# A nanobody against the chemotaxis protein CheX

The target is CheX from Novosphingobium, possibly a single domain of it.

Target sequence: MPTISLPARCDRAAAQALLPQMIAVQTVEVQGNLRIDARACTRIGQAMLQLLLSARRAGAVIDGSPHLHATASQLGLTTPLFGDIARA

Starting nanobody (VHH), numbered sequentially along the chain: QVQLQQSGGGLVQAGGSLRLSCAASGRYFSILFVGWFRQAPGKEREFVGGIDLKVDLTTYADSVRGRFTISRDDAKATVYLQMNSLKPEDTAVYYCATSQRVVGAWREEAFKIWGQGTQVTVSS

The two are predicted to dock like this:
């Protein structure tokens, strides 16, 4: 299970950089989960939020930052981003 | 053109730390990705970790997660691999490599320019 560590600024450029690496992991990992370490994140844009939600639906585990948790709470996304995934 | 000079390897006791350096000469700012690979005796070369220099997005193999960290110093045109909590299983020749193209899977075939390699030996 590889780990991808996000930068402090999780804007559109960071999301564009993350996407091909997520696809590569999903192509080679049959049942492996991706870990996304977002603990450094101090700023997040909509493109990265959507990508993280998509990663969660594909089984990724996300380690959040205080900023990401606060943003998720404000947007009603805490459970989708950090809650349990039904397929264990 | 870019050329890579590695340094920082050596012998260390298990549990110890080393920092490897990968210094670029030439057109450092044309580099998009730097990857670290290693090859233990009798094994195929494997990905260790890498960095997307445009956005500071880093990726690590599971075997080194939480123990190795990639950083950069643009003023010195150098990328570092900080290796902590070293284990005998980390014993290998370590290579840095660069790509000027987007890489997704961190496959060694995507990397055209390679450093000369540096030996890391972790004793019990």
């Amino acid at each position: 299970m590889p780990t991808i560590s996000l930068p402090a600024r999780c804007d559109r450029a960071a999301a564009q950089a993350l996407l091909p690496q997520m696809i590569a992991v999903q192509t080679v990992e049959v049942q492996g989960n991706l870990r996304i370490d977002a603990r450094a994140c101090t700023r997040i844009g909509q493109a990265m939020l959507q990508l993280l939600l998509s990663a969660r639906r594909a089984g990724a585990v996300i380690d959040g930052s205080p900023h990401l948790h606060a943003t998720a709470s404000q947007l009603g996304l805490t459970t989708p981003l950090f809650g349990d995934i039904a397929r264990a | 053109q870019v050329q890579l000079q590695q340094s920082g390897g050596g012998l260390v006791q298990a549990g110890g730390s080393l920092r490897l350096s990968c210094a670029a000469s030439g057109r450092y700012f044309s580099i998009l990705f730097v990857g670290w690979f290693r090859q233990a005796p009798g094994k195929e070369r494997e990905f260790v970790g890498g960095i997307d220099l445009k956005v500071d997005l880093t990726t690590y193999a599971d075997s080194v997660r939480g123990r190795f960290t990639i950083s950069r110093d643009d003023a010195k045109a150098t990328v570092y691999l900080q290796m902590n909590s070293l284990k005998p299983e980390d014993t290998a020749v370590y290579y840095c490599a660069t790509s000027q193209r987007v890489v997704g899977a961190w496959r060694e075939e995507a990397f055209k320019i390679w450093g000369q390699g540096t030996q890391v030996t972790v004793s019990s």

All structures here were modeled, so every effect on binding is a prediction and not a measurement.

## Where CDR2 and CDR3 meet the helix

The first mutant put lysine in place of the nanobody's Leu57, a CDR2 residue that rested against the target's Ile4, Ala17 and Leu18. It ranked far lower than the reference, the best design so far, which was still the starting nanobody. No reliable binding pose emerged, probably because a charged amine is costly to bury among nonpolar side chains.

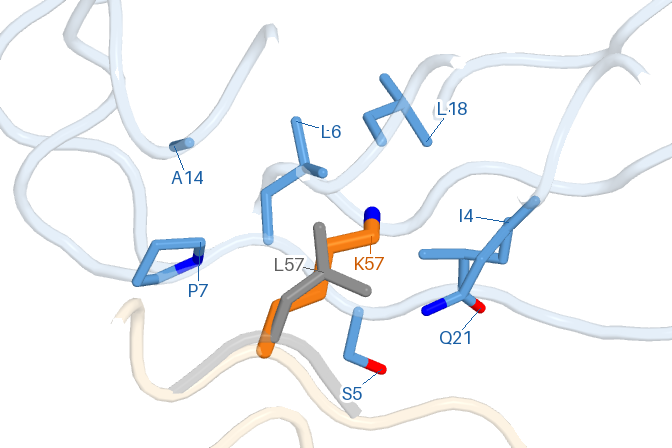
Lysine (orange) in place of Leu57 (gray), overlaid on the reference pose, with target residues including Ile4, Leu18 and Gln21 in blue. Dashes in these pictures mark polar contacts in a single prediction; the text counts only contacts that most of the models share.

In CDR3, phenylalanine went in place of Gly104, which only grazed the target's Pro20, Gln21 and Ala24. The ranking fell sharply, and the complex could not be modeled with confidence. There may be no room for a ring so close to the helix.

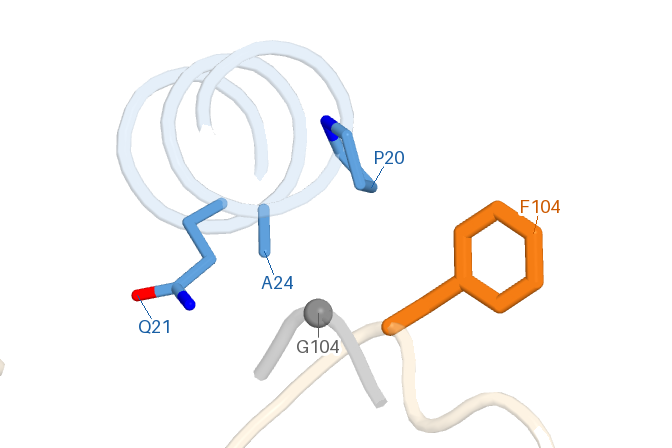
Phenylalanine in place of Gly104, overlaid on the reference pose near the target's Pro20, Gln21 and Ala24.

Tyrosine in place of Leu57 brought an aromatic ring to the patch formed by the target's Ile4, Ala17 and Leu18. This mutant ranked far below the reference and had no dependable pose. A rigid ring with a polar tip probably fits poorly where leucine sat.

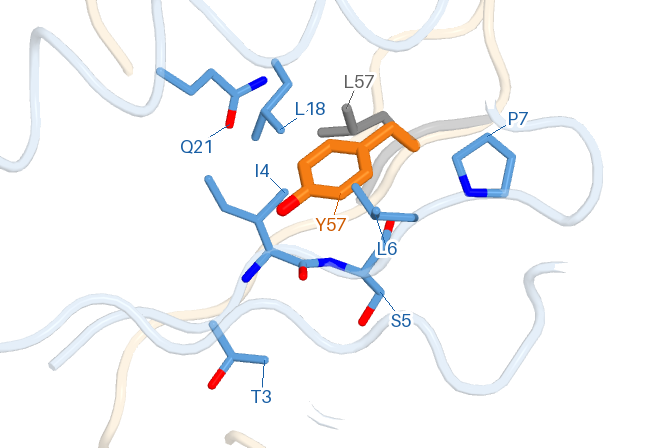
Tyrosine in place of Leu57, superimposed on the reference pose beside the target's Ile4, Leu6, Leu18 and Gln21.

The next substitution was tyrosine in place of Thr59, a CDR2 residue that touched the target's Ile4 and hydrogen-bonded to its Gln21. It ranked lower. The ring lay against both residues, but the hydrogen bond was gone. The nanobody's Leu57 traded Ile4 for the target's Leu6 and Pro7, while its Val103 gained a backbone hydrogen bond to Gln21. These gains apparently did not make up for threonine's compact fit.

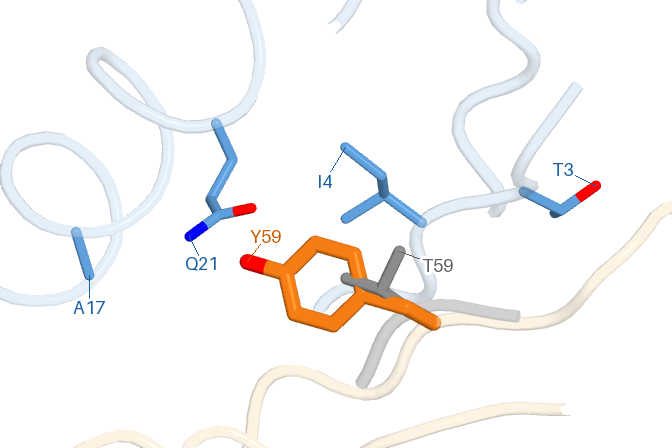
Tyrosine in place of Thr59, with the target's Thr3, Ile4, Ala17 and Gln21.

Threonine was then tried in place of Gly104, at the fringe of the target's Pro20, Gln21 and Ala24. The mutant came out lower than the reference. Its contacts remained just as faint and do not explain the drop, though the loop may need glycine's backbone freedom.

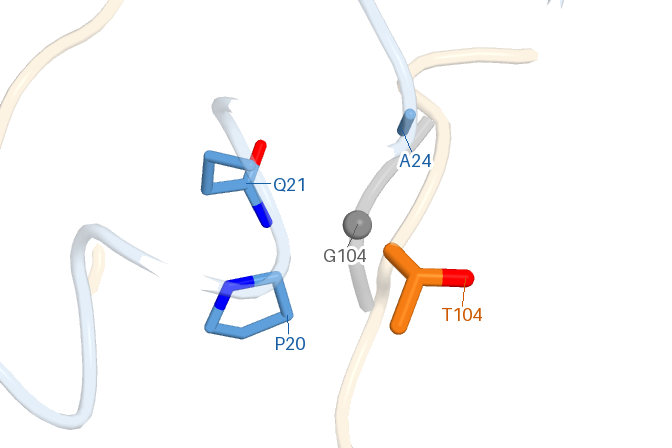
Threonine in place of Gly104, facing the target's Pro20, Gln21 and Ala24.

## CDR2 along the target's N-terminal strand

Glutamine in place of Asp56 removed a charge from a CDR2 residue that only brushed the target's Ser5 and Pro7. It ranked lower. Glutamine made the same marginal contacts, leaving the cause unclear.

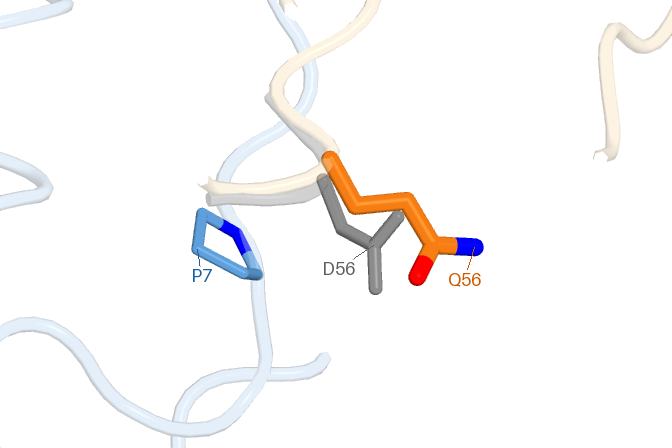
Glutamine in place of Asp56, near the target's Pro7.

Another mutant carried tyrosine in place of Thr58, whose backbone hydrogen-bonded to the backbone of the target's Ser5. Its ranking was much lower, although that bond survived. The contacts offer no explanation, but threonine branches at its beta carbon, which favors an extended backbone, and losing that branch may have mattered.

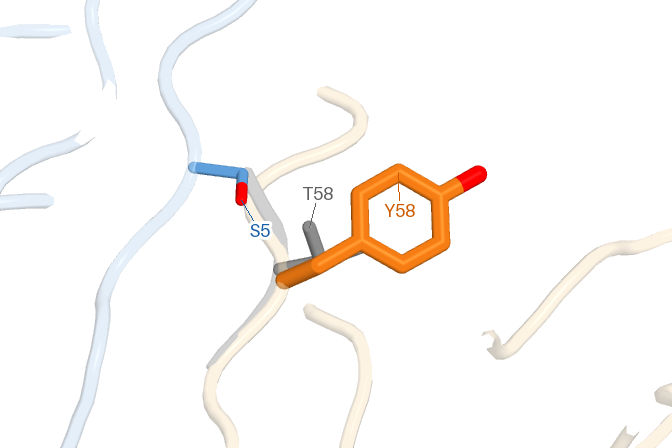
Tyrosine in place of Thr58, beside the target's Ser5.

Arginine in place of Leu57 set a long, charged side chain where leucine had met the target's Ile4, Ala17 and Leu18. It ranked far lower, with no convincing pose. As with lysine, the nonpolar patch probably could not compensate for burying a charge.

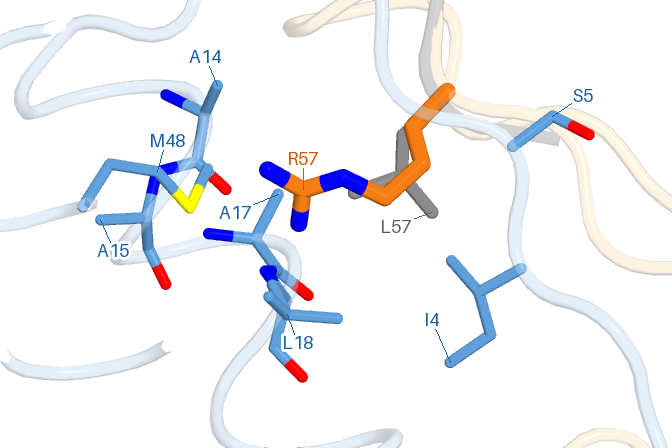
Arginine in place of Leu57, overlaid on the reference pose among the target's Ile4, Ala14, Ala17, Leu18 and Met48.

## The CDR2 and CDR3 loops around Ala17 and Gln21

Proline went in place of the nanobody's Asp52, which had only a glancing contact with the target's Ala17. The mutant dropped far down the ranking and could not be placed reliably on the target. So slight a contact hardly accounts for this; aspartate may instead help shape CDR2.

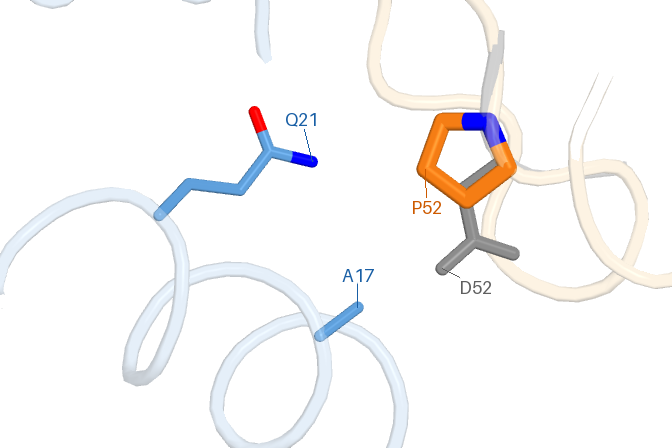
Proline in place of Asp52, superimposed on the reference pose near the target's Ala17 and Gln21.

With proline in place of Leu57, the residue facing the target's Ile4, Ala17 and Leu18 stayed nonpolar but became shorter. This too ranked much lower and lacked a credible pose. Proline probably could not reach across the patch, and it may have distorted the neighboring backbone pairing.

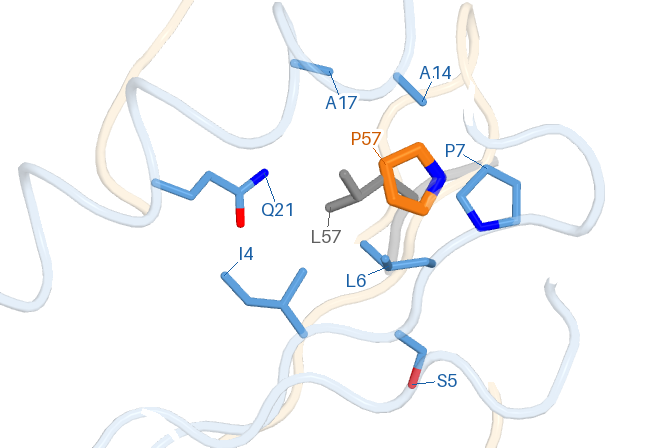
Proline in place of Leu57, overlaid on the reference pose with the target's Ile4, Ser5, Ala17 and Gln21.

Leucine in place of Gly104 added a hydrophobic side chain where glycine had skimmed the target's Pro20, Gln21 and Ala24. It ranked far lower, and no trustworthy complex was found. Threonine had cost less than either leucine or phenylalanine, which suggests that crowding grows with size here.

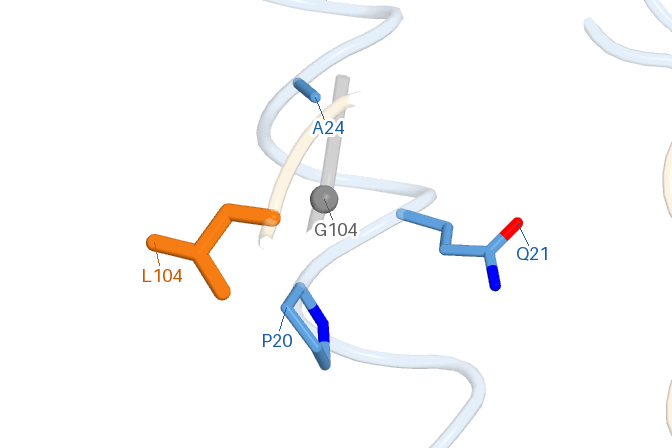
Leucine in place of Gly104, laid over the reference pose by the target's Pro20, Gln21 and Ala24.

Isoleucine was tried in place of Thr58, the backbone partner of the target's Ser5. This mutant ranked higher and became the reference, so later mutants all carried Ile58. The same backbone hydrogen bond persisted and no new contact appeared. Isoleucine keeps the beta branch that tyrosine lacked, and may hold this stretch in a strand shape better than threonine does.

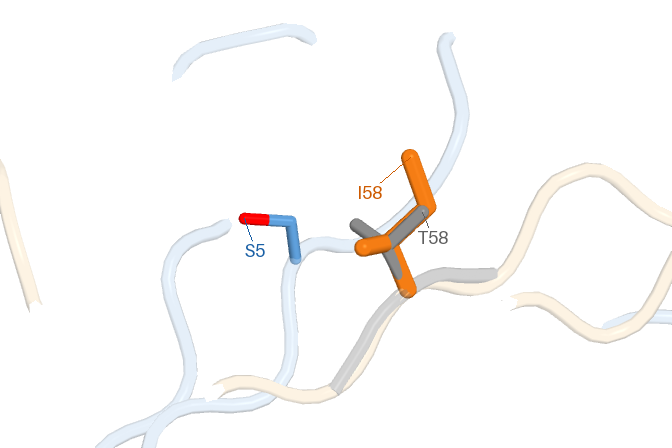
Isoleucine in place of Thr58, next to the target's Ser5.

Isoleucine in place of Val55 added one carbon to the CDR2 residue lying against the target's Ala13 and Ala14. It ranked far below the new reference and gave no reliable pose. Valine may already fill the space available over those small alanines.

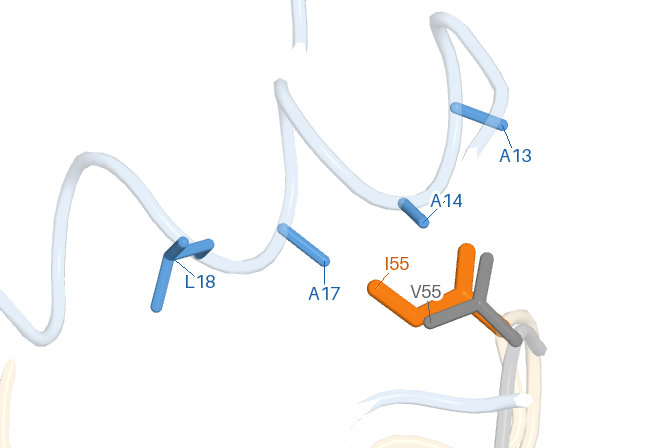
Isoleucine in place of Val55, overlaid on the reference pose against the target's Ala13, Ala14, Ala17 and Leu18.

Serine in place of Leu57 offered the target's Ile4, Ala17 and Leu18 a small polar neighbor. The result was a much lower ranking, again without a dependable pose. Serine would probably leave the patch unfilled. Together, the substitutions here suggest that both leucine's shape and its hydrophobicity matter.

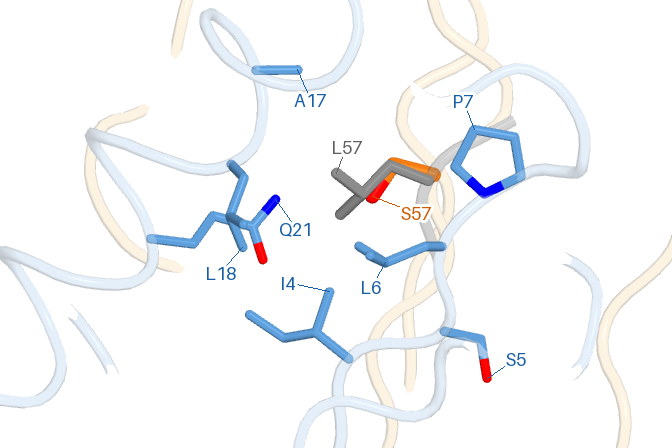
Serine in place of Leu57, superimposed on the reference pose with the target's Ile4, Leu6, Ala17 and Leu18.

Glycine in place of Asp56 removed the side chain at a position barely in reach of the target's Ser5 and Pro7. It ranked about level with the reference and was not kept. The faint contacts were unchanged. Aspartate's charge therefore seems dispensable, and glutamine's lower ranking may reflect its length or backbone preferences.

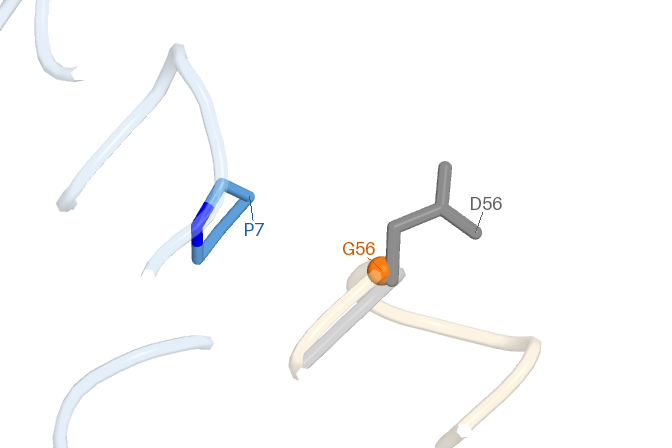
Glycine in place of Asp56, close to the target's Pro7.

Tyrosine was placed at the edge of the target's Ala17, in place of the nanobody's Asp52. The mutant ranked far lower, and its pose was uncertain. Since two very different replacements had fared alike, aspartate plausibly supports the loop that presents Val55 and Leu57.

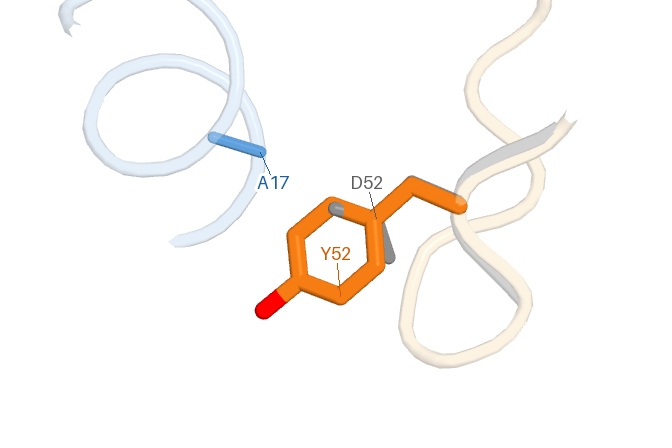
Tyrosine in place of Asp52, overlaid on the reference pose near the target's Ala17.

In CDR3, methionine went in place of Trp106, which had both leaned on and hydrogen-bonded to the target's Gln21. It ranked higher and was adopted as the reference. Methionine left Gln21 and settled against the target's Ala24 and Val25, while the nanobody's Phe33 and Leu57 now packed against Gln21. The nanobody's Asp62 gained a hydrogen bond to the backbone of the target's Met1, and its Arg65 stopped packing against the target's Arg35. A slimmer, flexible side chain probably suited this nonpolar stretch of helix and let its neighbors move closer.

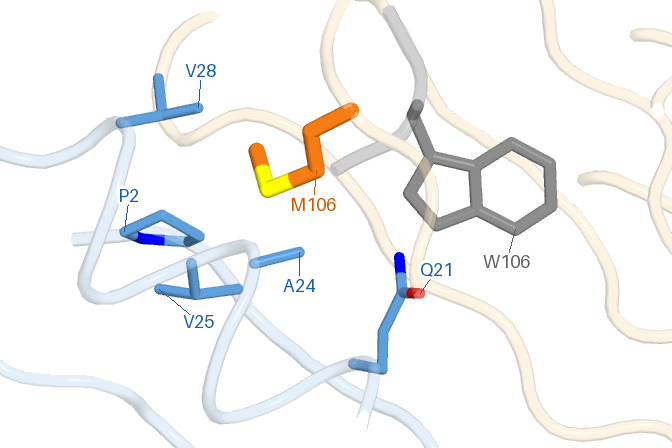
Methionine in place of Trp106, with the target's Gln21, Ala24, Val25 and Val28.

## The whole interface

The best design combined isoleucine in place of Thr58 with methionine in place of Trp106. It ranked far higher than the starting nanobody, and its interface was predicted with confidence.

Final sequence: QVQLQQSGGGLVQAGGSLRLSCAASGRYFSILFVGWFRQAPGKEREFVGGIDLKVDLITYADSVRGRFTISRDDAKATVYLQMNSLKPEDTAVYYCATSQRVVGAMREEAFKIWGQGTQVTVSS

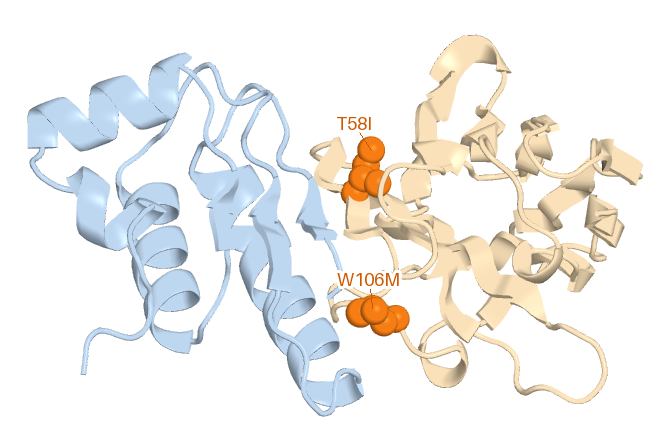
The final complex, with the target pale blue, the nanobody pale orange and the substituted side chains as orange spheres.

The predictions favor a binder that pairs with the target's N-terminal strand while covering the adjacent helix. Ile58 and Tyr60 of the nanobody made the backbone hydrogen bonds, to the target's Ser5 and Thr3 respectively, and a nonpolar, beta-branched side chain was preferred at position 58. Leucine suited position 57, where it ended up against the target's Ile4, Leu6, Ala17, Leu18 and Gln21. Valine suited position 55, over the target's Ala13 and Ala14.

The target's Gln21 appears to want polar partners alongside packing, supplied here by the nanobody's Thr59 and the backbone of its Ala105. Farther along the helix, the models favor flexible, nonpolar methionine at position 106 against the target's Ala24 and Val25, with the nanobody's Arg107 resting on Val28.

Within the nanobody, the predictions argue against charged, polar, aromatic or proline residues at 57, extra bulk at 55, tyrosine at 58 or 59, and glutamine at 56. They also favor keeping Asp52 and Gly104, which hardly touched the target yet ranked above every replacement tried.